User: What surface of the target does this nanobody cover?

Reply: It covers a patch of helices and loops on a bacterial dihydrofolate reductase, where hydrophobic side chains lie among charged ones. Every structure and outcome here comes from prediction, not from measured affinity.

User: Here are the sequences, each numbered sequentially.

Target: MTKISLIAAMANGRVIGKDNDMPWHMPADLKHFKSVTLGKPVVMGRKTFDSIGRPLPGRQNIVITRNSEWQHEGVLTAHSTEQALSLLKDAPEIMIIGGGHIYEQFLPLASHLYLTFIDLDVEGDTRFPDWTEVADWQETERQAHDSDDKNPHQYQFVTLKRQSK

Starting nanobody: QVQLQESGGGLVEAGGSLRLSCLGSGLLARLYEMGWFRQAPGKEREFVASIEWSDGITNYADSVKGRFTISRDNAKNTVYLQMSSLKPEDTAVYYCAGSRYIKFFVWGQGTQVTVSS

This is the structural model for those sequences.
Amino acid sequence: MTKISLIAAMANGRVIGKDNDMPWHMPADLKHFKSVTLGKPVVMGRKTFDSIGRPLPGRQNIVITRNSEWQHEGVLTAHSTEQALSLLKDAPEIMIIGGGHIYEQFLPLASHLYLTFIDLDVEGDTRFPDWTEVADWQETERQAHDSDDKNPHQYQFVTLKRQSK
Amino acid sequence: QVQLQESGGGLVEAGGSLRLSCLGSGLLARLYEMGWFRQAPGKEREFVASIEWSDGITNYADSVKGRFTISRDNAKNTVYLQMSSLKPEDTAVYYCAGSRYIKFFVWGQGTQVTVSS
């Protein structure tokens, strides 16, 4: 049974970006992202891939796009959520890394959320969907951290598991 | 604010070598990675190589592995791309870029590399 997991970092108000940019510097979250995703397939939208600029190393990269002619070396292309899942049917876990539209499409199917909450008020044009409106979730892990010299905001790593109902 | 400036491009014959330099200024401590991308006329910009600022871990596009080497000199705020065994297909404008998190967000103006056959 393939686990479908979303991973995202967000500021207050579920803000995940503005103008295709992440308006914070949190090296601890990058380390967490690598730790959770390395060795697993990652699924993203084309705008997210374009901003990353290359396949993420050590992970199978899948890009979802409606453009039937889009392709990129080192990347599997899918044209729907369903096609992406079919391509990855043998994977034990797949990681959905965004953007906002891709999160919205996969959230109803997700069994796990890996969320980073950054205590920062910032304006944004892209938000992570409200997961509480989609299902009931059990918090299975929380690690809270104060700011430090390298990470200027307080942050928490939270793992949520979808409850059967 | 981070600014990047490339240098070292030029005309070279196939099989030859060039070294590109990227000088950074501003808040470079905010970068996770620095890298090189290239864009040939009429084509999309493609990844060439990158180096993590803290750990020195390097990544290369398959098309350049074994021929190109990325390195850094943190004291000079400079990243280098040593290119050898150059092919006409390597002809492009080469851009230096810096990343925040996993996304490249700051770019230089580019330097032209032309490889004659």

Each mutant is made from the best design so far and compared with it. Is Tyr32→Asp in CDR1 positive, negative or null for affinity?

Reply: Positive, by prediction, so Asp32 is kept. The tyrosine lies against the target's His25, Met26, Pro27 and Leu30, hydrogen-bonding to the Met26 backbone. Aspartate touches only His25 and Leu30 but hydrogen-bonds to His25. A small acidic residue may suit this spot better.

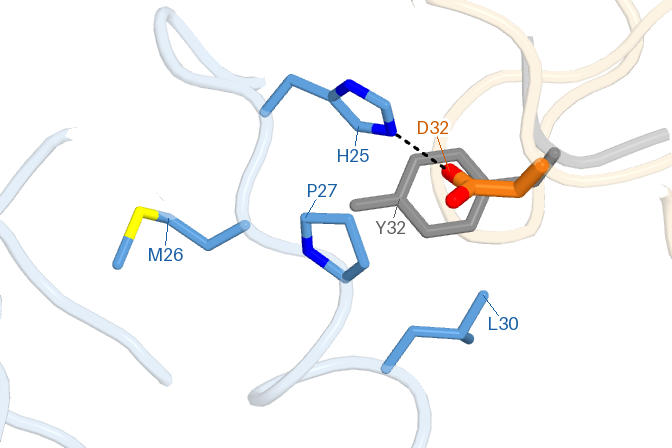
Tyr32→Asp, old side chain gray and new orange, with the target's His25, Met26, Pro27 and Leu30 in blue. Throughout, dashed lines are the polar contacts of just the one model drawn; only those that persist from model to model count as bonds in the text.

User: Do Asp32→Asn, Glu33→Gln, Tyr101→Leu and Phe104→Ile together weaken or strengthen the grip?

Reply: They greatly weaken the predicted grip, and no reliable bound arrangement emerges. Two negative charges go, including Glu33's, which pairs with the target's Arg54, as do two aromatic rings in CDR3. No single change can be blamed.

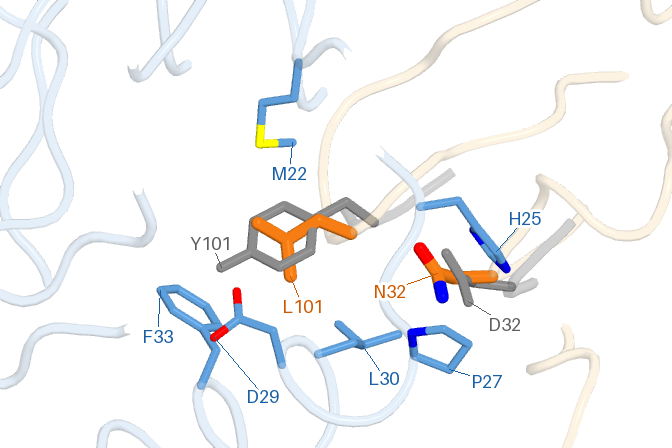
Tyr101→Leu and Asp32→Asn near the target's Met22, His25, Leu30 and Phe33.

User: With Arg30→Ser, Glu52→Asp, Ile102→Leu and Phe104→Trp, does it hold on as well?

Reply: No, it is predicted to hold less well. Ser30, like the arginine, only grazes the target's His25, and Asp52 keeps the salt bridge to Lys34. Leu102 trades the target's Ile52 for Leu30, while Trp104 leaves Arg54 for Ser51 and Ile52. These contacts reveal no clear culprit.

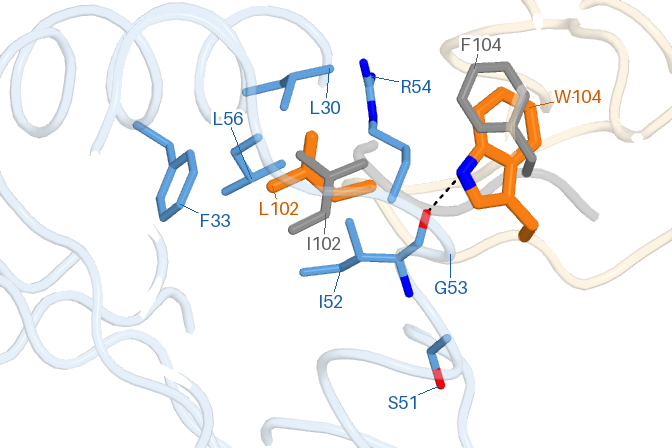
Ile102→Leu and Phe104→Trp with the target's Leu30, Phe33, Ser51, Ile52, Arg54 and Leu56.

User: Does Tyr101→Phe reduce affinity?

Reply: No, it raises predicted affinity, and Phe101 is carried forward. The ring still sits against the target's Met22, Leu30 and Phe33, and also touches Asp29. Tyrosine's hydrogen bond to Asp29 is already absent once Asp32 is in place, so dropping the hydroxyl plausibly removes an unpaired polar group from oily surroundings.

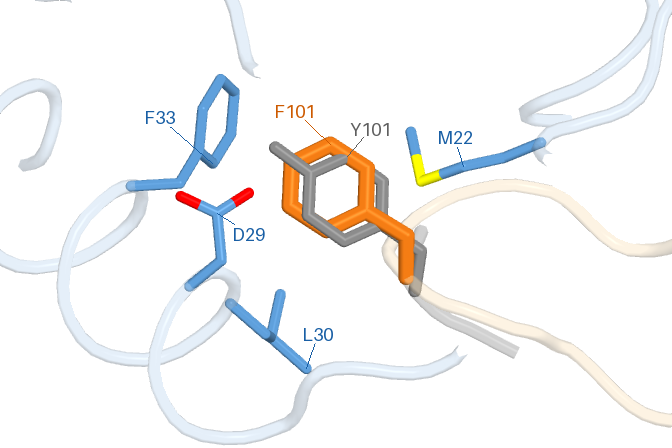
Tyr101→Phe among the target's Met22, Asp29, Leu30 and Phe33.

User: Tell me plainly whether Phe105→Leu helps or harms binding.

Reply: Neither, in the prediction, so Phe105 stays. This CDR3 phenylalanine has no consistent partner, and leucine reaches the target's Asp21 without evident benefit.

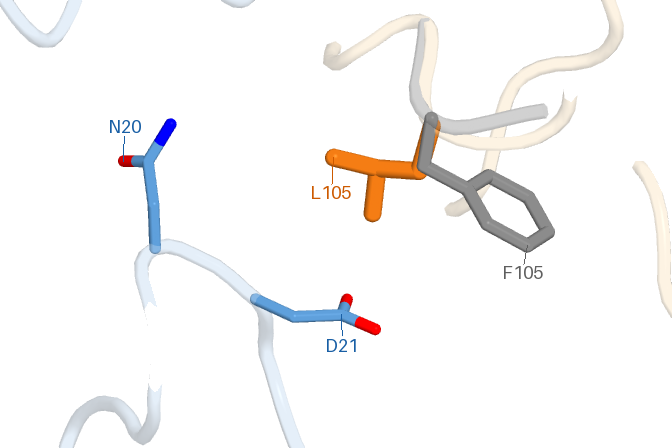
Phe105→Leu beside the target's Asn20 and Asp21.

User: Say whether Arg100→Leu hurts or helps.

Reply: It hurts predicted binding. This CDR3 arginine forms a salt bridge with the target's Asp21, hydrogen-bonds to the Met22 backbone and rests against His25. Leucine keeps only the His25 contact, which suggests the polar links matter.

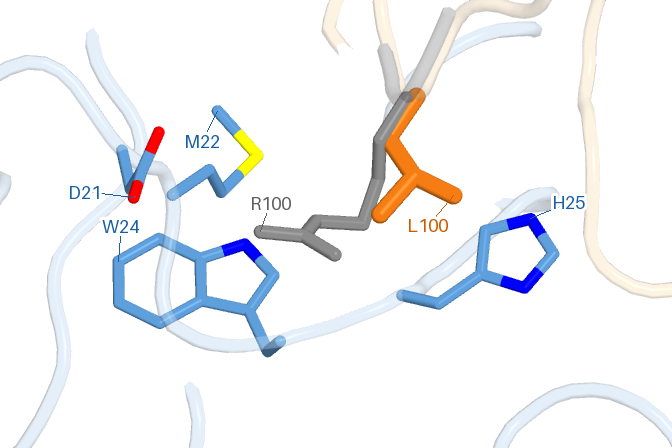
Arg100→Leu with the target's Asp21, Met22, Trp24 and His25.

User: How would you rate Arg100→Tyr?

Reply: Strongly negative for predicted affinity. Tyrosine loses the same links and finds no lasting contact at all. Arginine's charge and flexible reach both seem useful here.

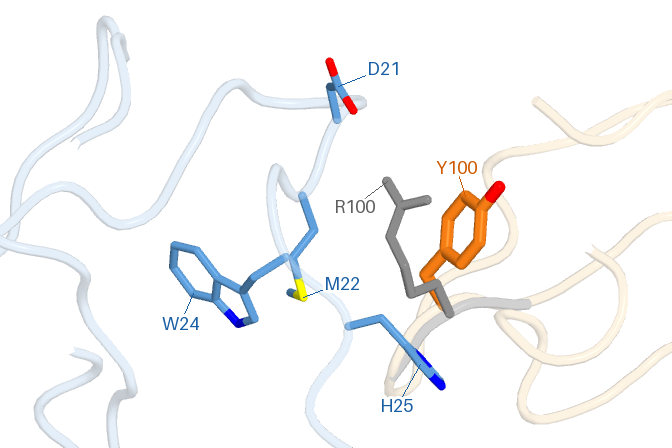
Arg100→Tyr with the target's Asp21, Met22, Trp24 and His25.

User: Do Ser50→His, Glu52→Asp, Ile102→Thr and Phe104→Met weaken or strengthen the grip?

Reply: They weaken the modelled grip sharply. His50 in CDR2 gains contacts with the target's Arg54 and Pro57, Asp52 still pairs with Lys34, and Met104 keeps the backbone hydrogen bond to Ser51. But the smaller, polar Thr102 loses the target's Phe33 and Ile52, retaining only Leu56. That is a plausible cause, though it is not isolated.

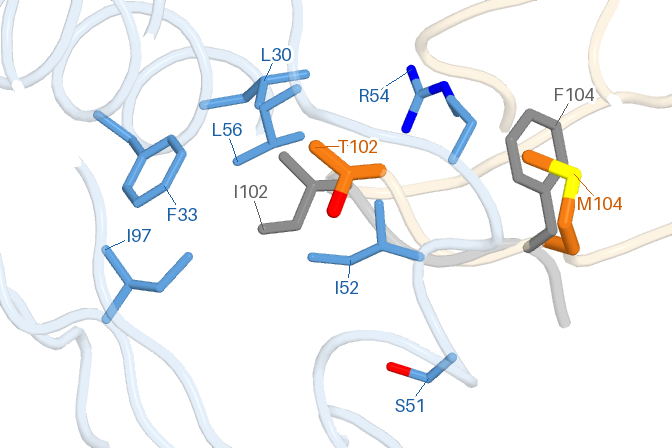
Ile102→Thr and Phe104→Met with the target's Phe33, Ser51, Ile52, Arg54 and Leu56.

User: Does it hold on as well with Leu28→Ile, Arg30→Ser, Asp32→Tyr and Phe101→Tyr?

Reply: No, it is expected to hold far less well. Position 28 stays off the target, and Ser30 makes a backbone hydrogen bond to the target's His25. The tyrosines recover their hydrogen bonds to Met26 and Asp29, but they undo both earlier gains, which probably contributes. More hydrogen bonds need not mean a better design.

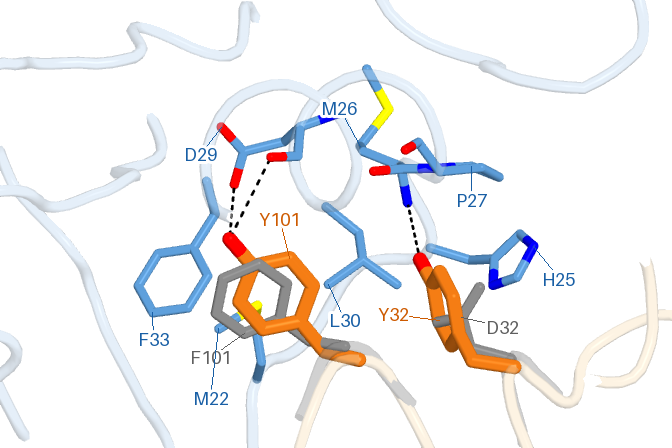
Phe101→Tyr and Asp32→Tyr with the target's His25, Met26, Asp29, Leu30 and Phe33.

User: Do Leu28→Ile, Ala29→Ser, Ser54→Asp and Phe101→Gly reduce affinity?

Reply: Yes, they reduce predicted affinity. Ile28 and Ser29 have no stable partners, and Asp54 gains a salt bridge to the target's Lys150. Gly101 only brushes Met22 and Leu30, so losing the ring's hydrophobic packing is the likeliest cost.

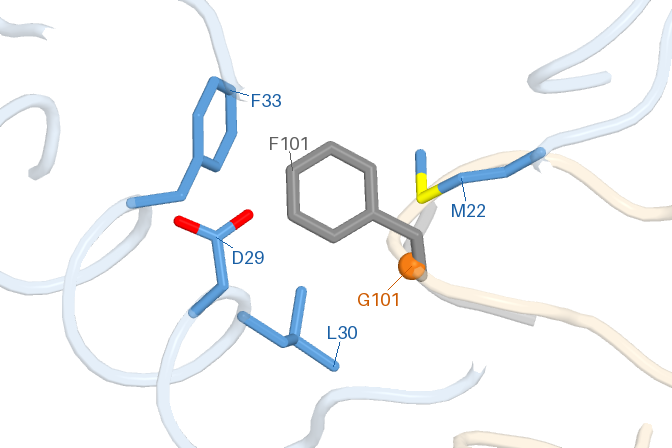
Phe101→Gly among the target's Met22, Asp29, Leu30 and Phe33.

User: Does Asp32→Arg help or harm?

Reply: It harms predicted binding severely, leaving no trustworthy placement on the target. A long, positive side chain replaces the short acid beside the target's His25 and Leu30. Bulk, charge or both could be responsible.

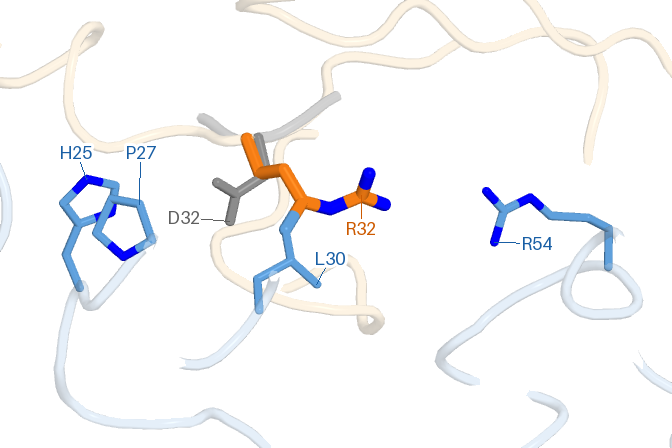
Asp32→Arg near the target's His25, Pro27, Leu30 and Arg54.

User: Does Leu31→Tyr hurt or help?

Reply: Neither, by prediction, so Leu31 remains. This CDR1 leucine scarcely reaches the target's His25, and tyrosine makes no regular contact, so the position seems peripheral.

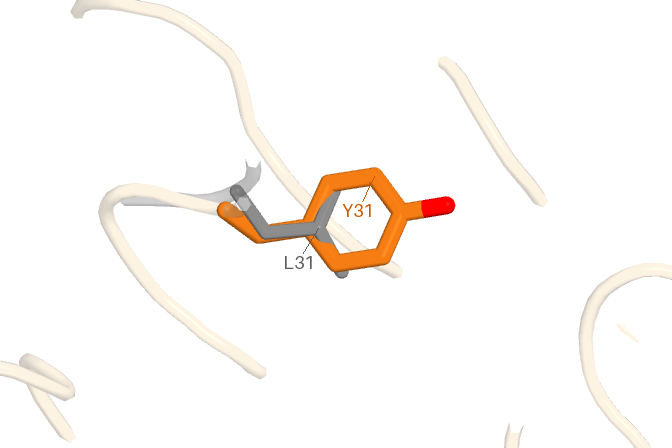
Leu31→Tyr, with no target residue near enough to draw.

User: Is Ile102→Arg positive, negative or null?

Reply: Strongly negative in the prediction, with no dependable pose. Isoleucine nestles against the target's Phe33, Ile52 and Leu56. Arginine would bring a charge into that hydrophobic cluster, which is probably costly.

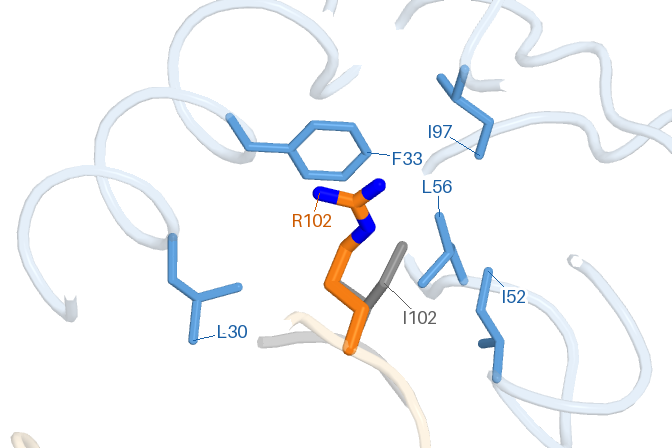
Ile102→Arg with the target's Leu30, Phe33, Ile52, Leu56 and Ile97.

User: Does Ile102→Glu weaken or strengthen the grip?

Reply: It weakens the predicted grip, though less than arginine does. Glutamate touches the target's Leu30 and Leu56 and forms salt bridges with Arg54 and Arg59, but loses Phe33 and Ile52. The ion pairs apparently repay only part of the lost packing.

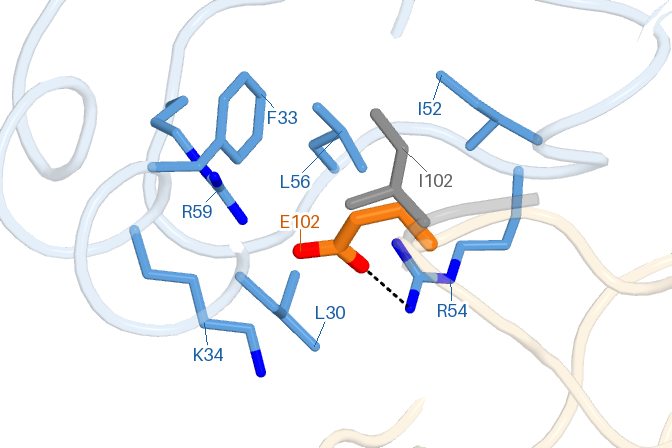
Ile102→Glu with the target's Leu30, Phe33, Ile52, Arg54, Leu56 and Arg59.

User: With Leu28→Ile, Ala29→Glu, Ser99→Thr and Phe105→Leu, does it hold on as well?

Reply: Yes, and even better by prediction, so all four are kept. Ile28 and Thr99 make no steady contact, Glu29 adds a backbone hydrogen bond to the target's His25, and Leu105 meets Asp21. The binder's Arg30 and Lys103 gain hydrogen bonds to His25 and Asn20 respectively, while Asp32 lets go of His25. The loops may settle differently, but no one change earns the credit, and Phe105→Leu alone is neutral.

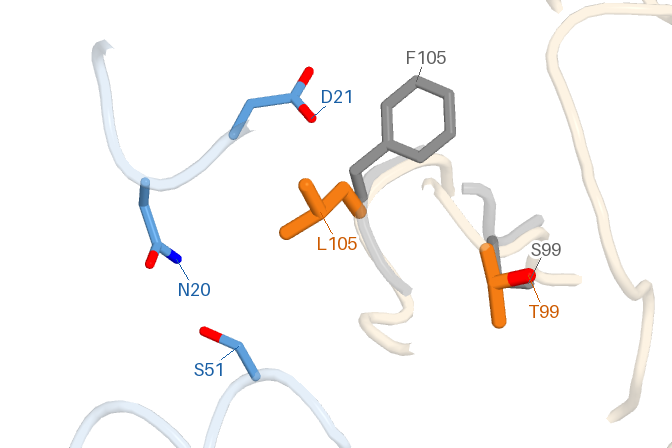
Phe105→Leu and Ser99→Thr near the target's Asn20, Asp21 and Ser51.

User: Does Ser54→Glu reduce affinity?

Reply: No, predicted affinity is about the same, so Ser54 stays. This CDR2 serine has no regular partner, while glutamate pairs with the target's Lys150. A salt bridge at the edge may gain little over contact with water.

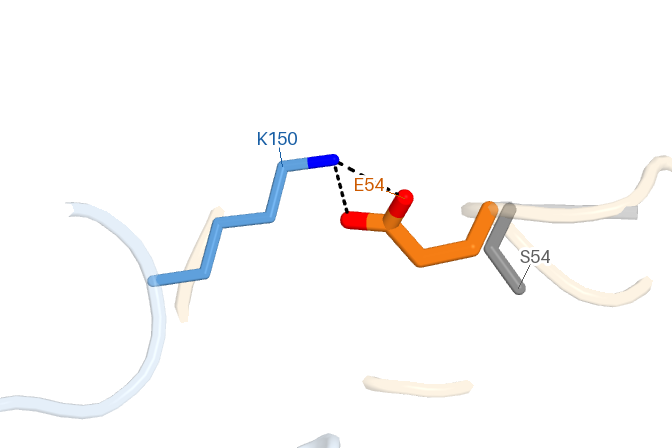
Ser54→Glu with the target's Lys150.

User: Which design is best overall?

Reply: The one combining Leu28→Ile, Ala29→Glu, Tyr32→Asp, Ser99→Thr, Tyr101→Phe and Phe105→Leu. It is predicted to bind far better than the start, with a confidently modelled interface.

Its sequence: QVQLQESGGGLVEAGGSLRLSCLGSGLIERLDEMGWFRQAPGKEREFVASIEWSDGITNYADSVKGRFTISRDNAKNTVYLQMSSLKPEDTAVYYCAGTRFIKFLVWGQGTQVTVSS

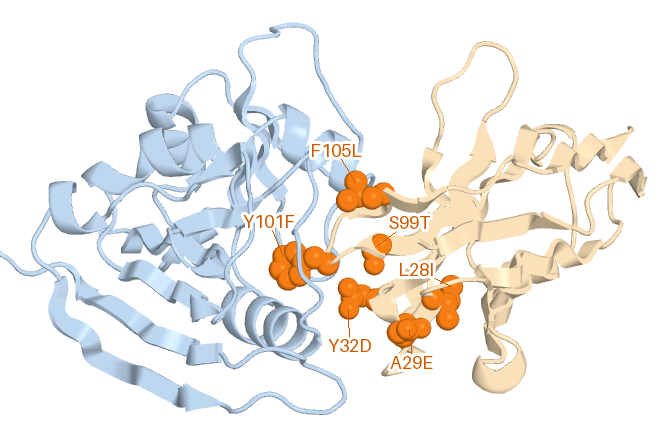
The final complex, target pale blue and binder pale orange, with changed side chains as orange spheres.

User: What does this target want from a binder?

Reply: The predictions favor a hydrophobic center in CDR3: phenylalanine at 101 against the target's Met22, Leu30 and Phe33, and isoleucine at 102 against Phe33, Ile52 and Leu56. Beside it, they favor arginine at 100, reaching the target's Asp21 and nearby backbone, and a small acidic residue at 32.

The best design also pairs its Glu33 with the target's Arg54 and its Glu52 with Lys34, and makes backbone hydrogen bonds to His25 and Ser51, though none of these is tested alone.

The predictions argue against either charge at 102, a hydroxyl on the ring at 101, leucine or tyrosine at 100, and bulky residues at 32. Extra contacts at the edge, from 54 or 105 alone, offer no computed gain.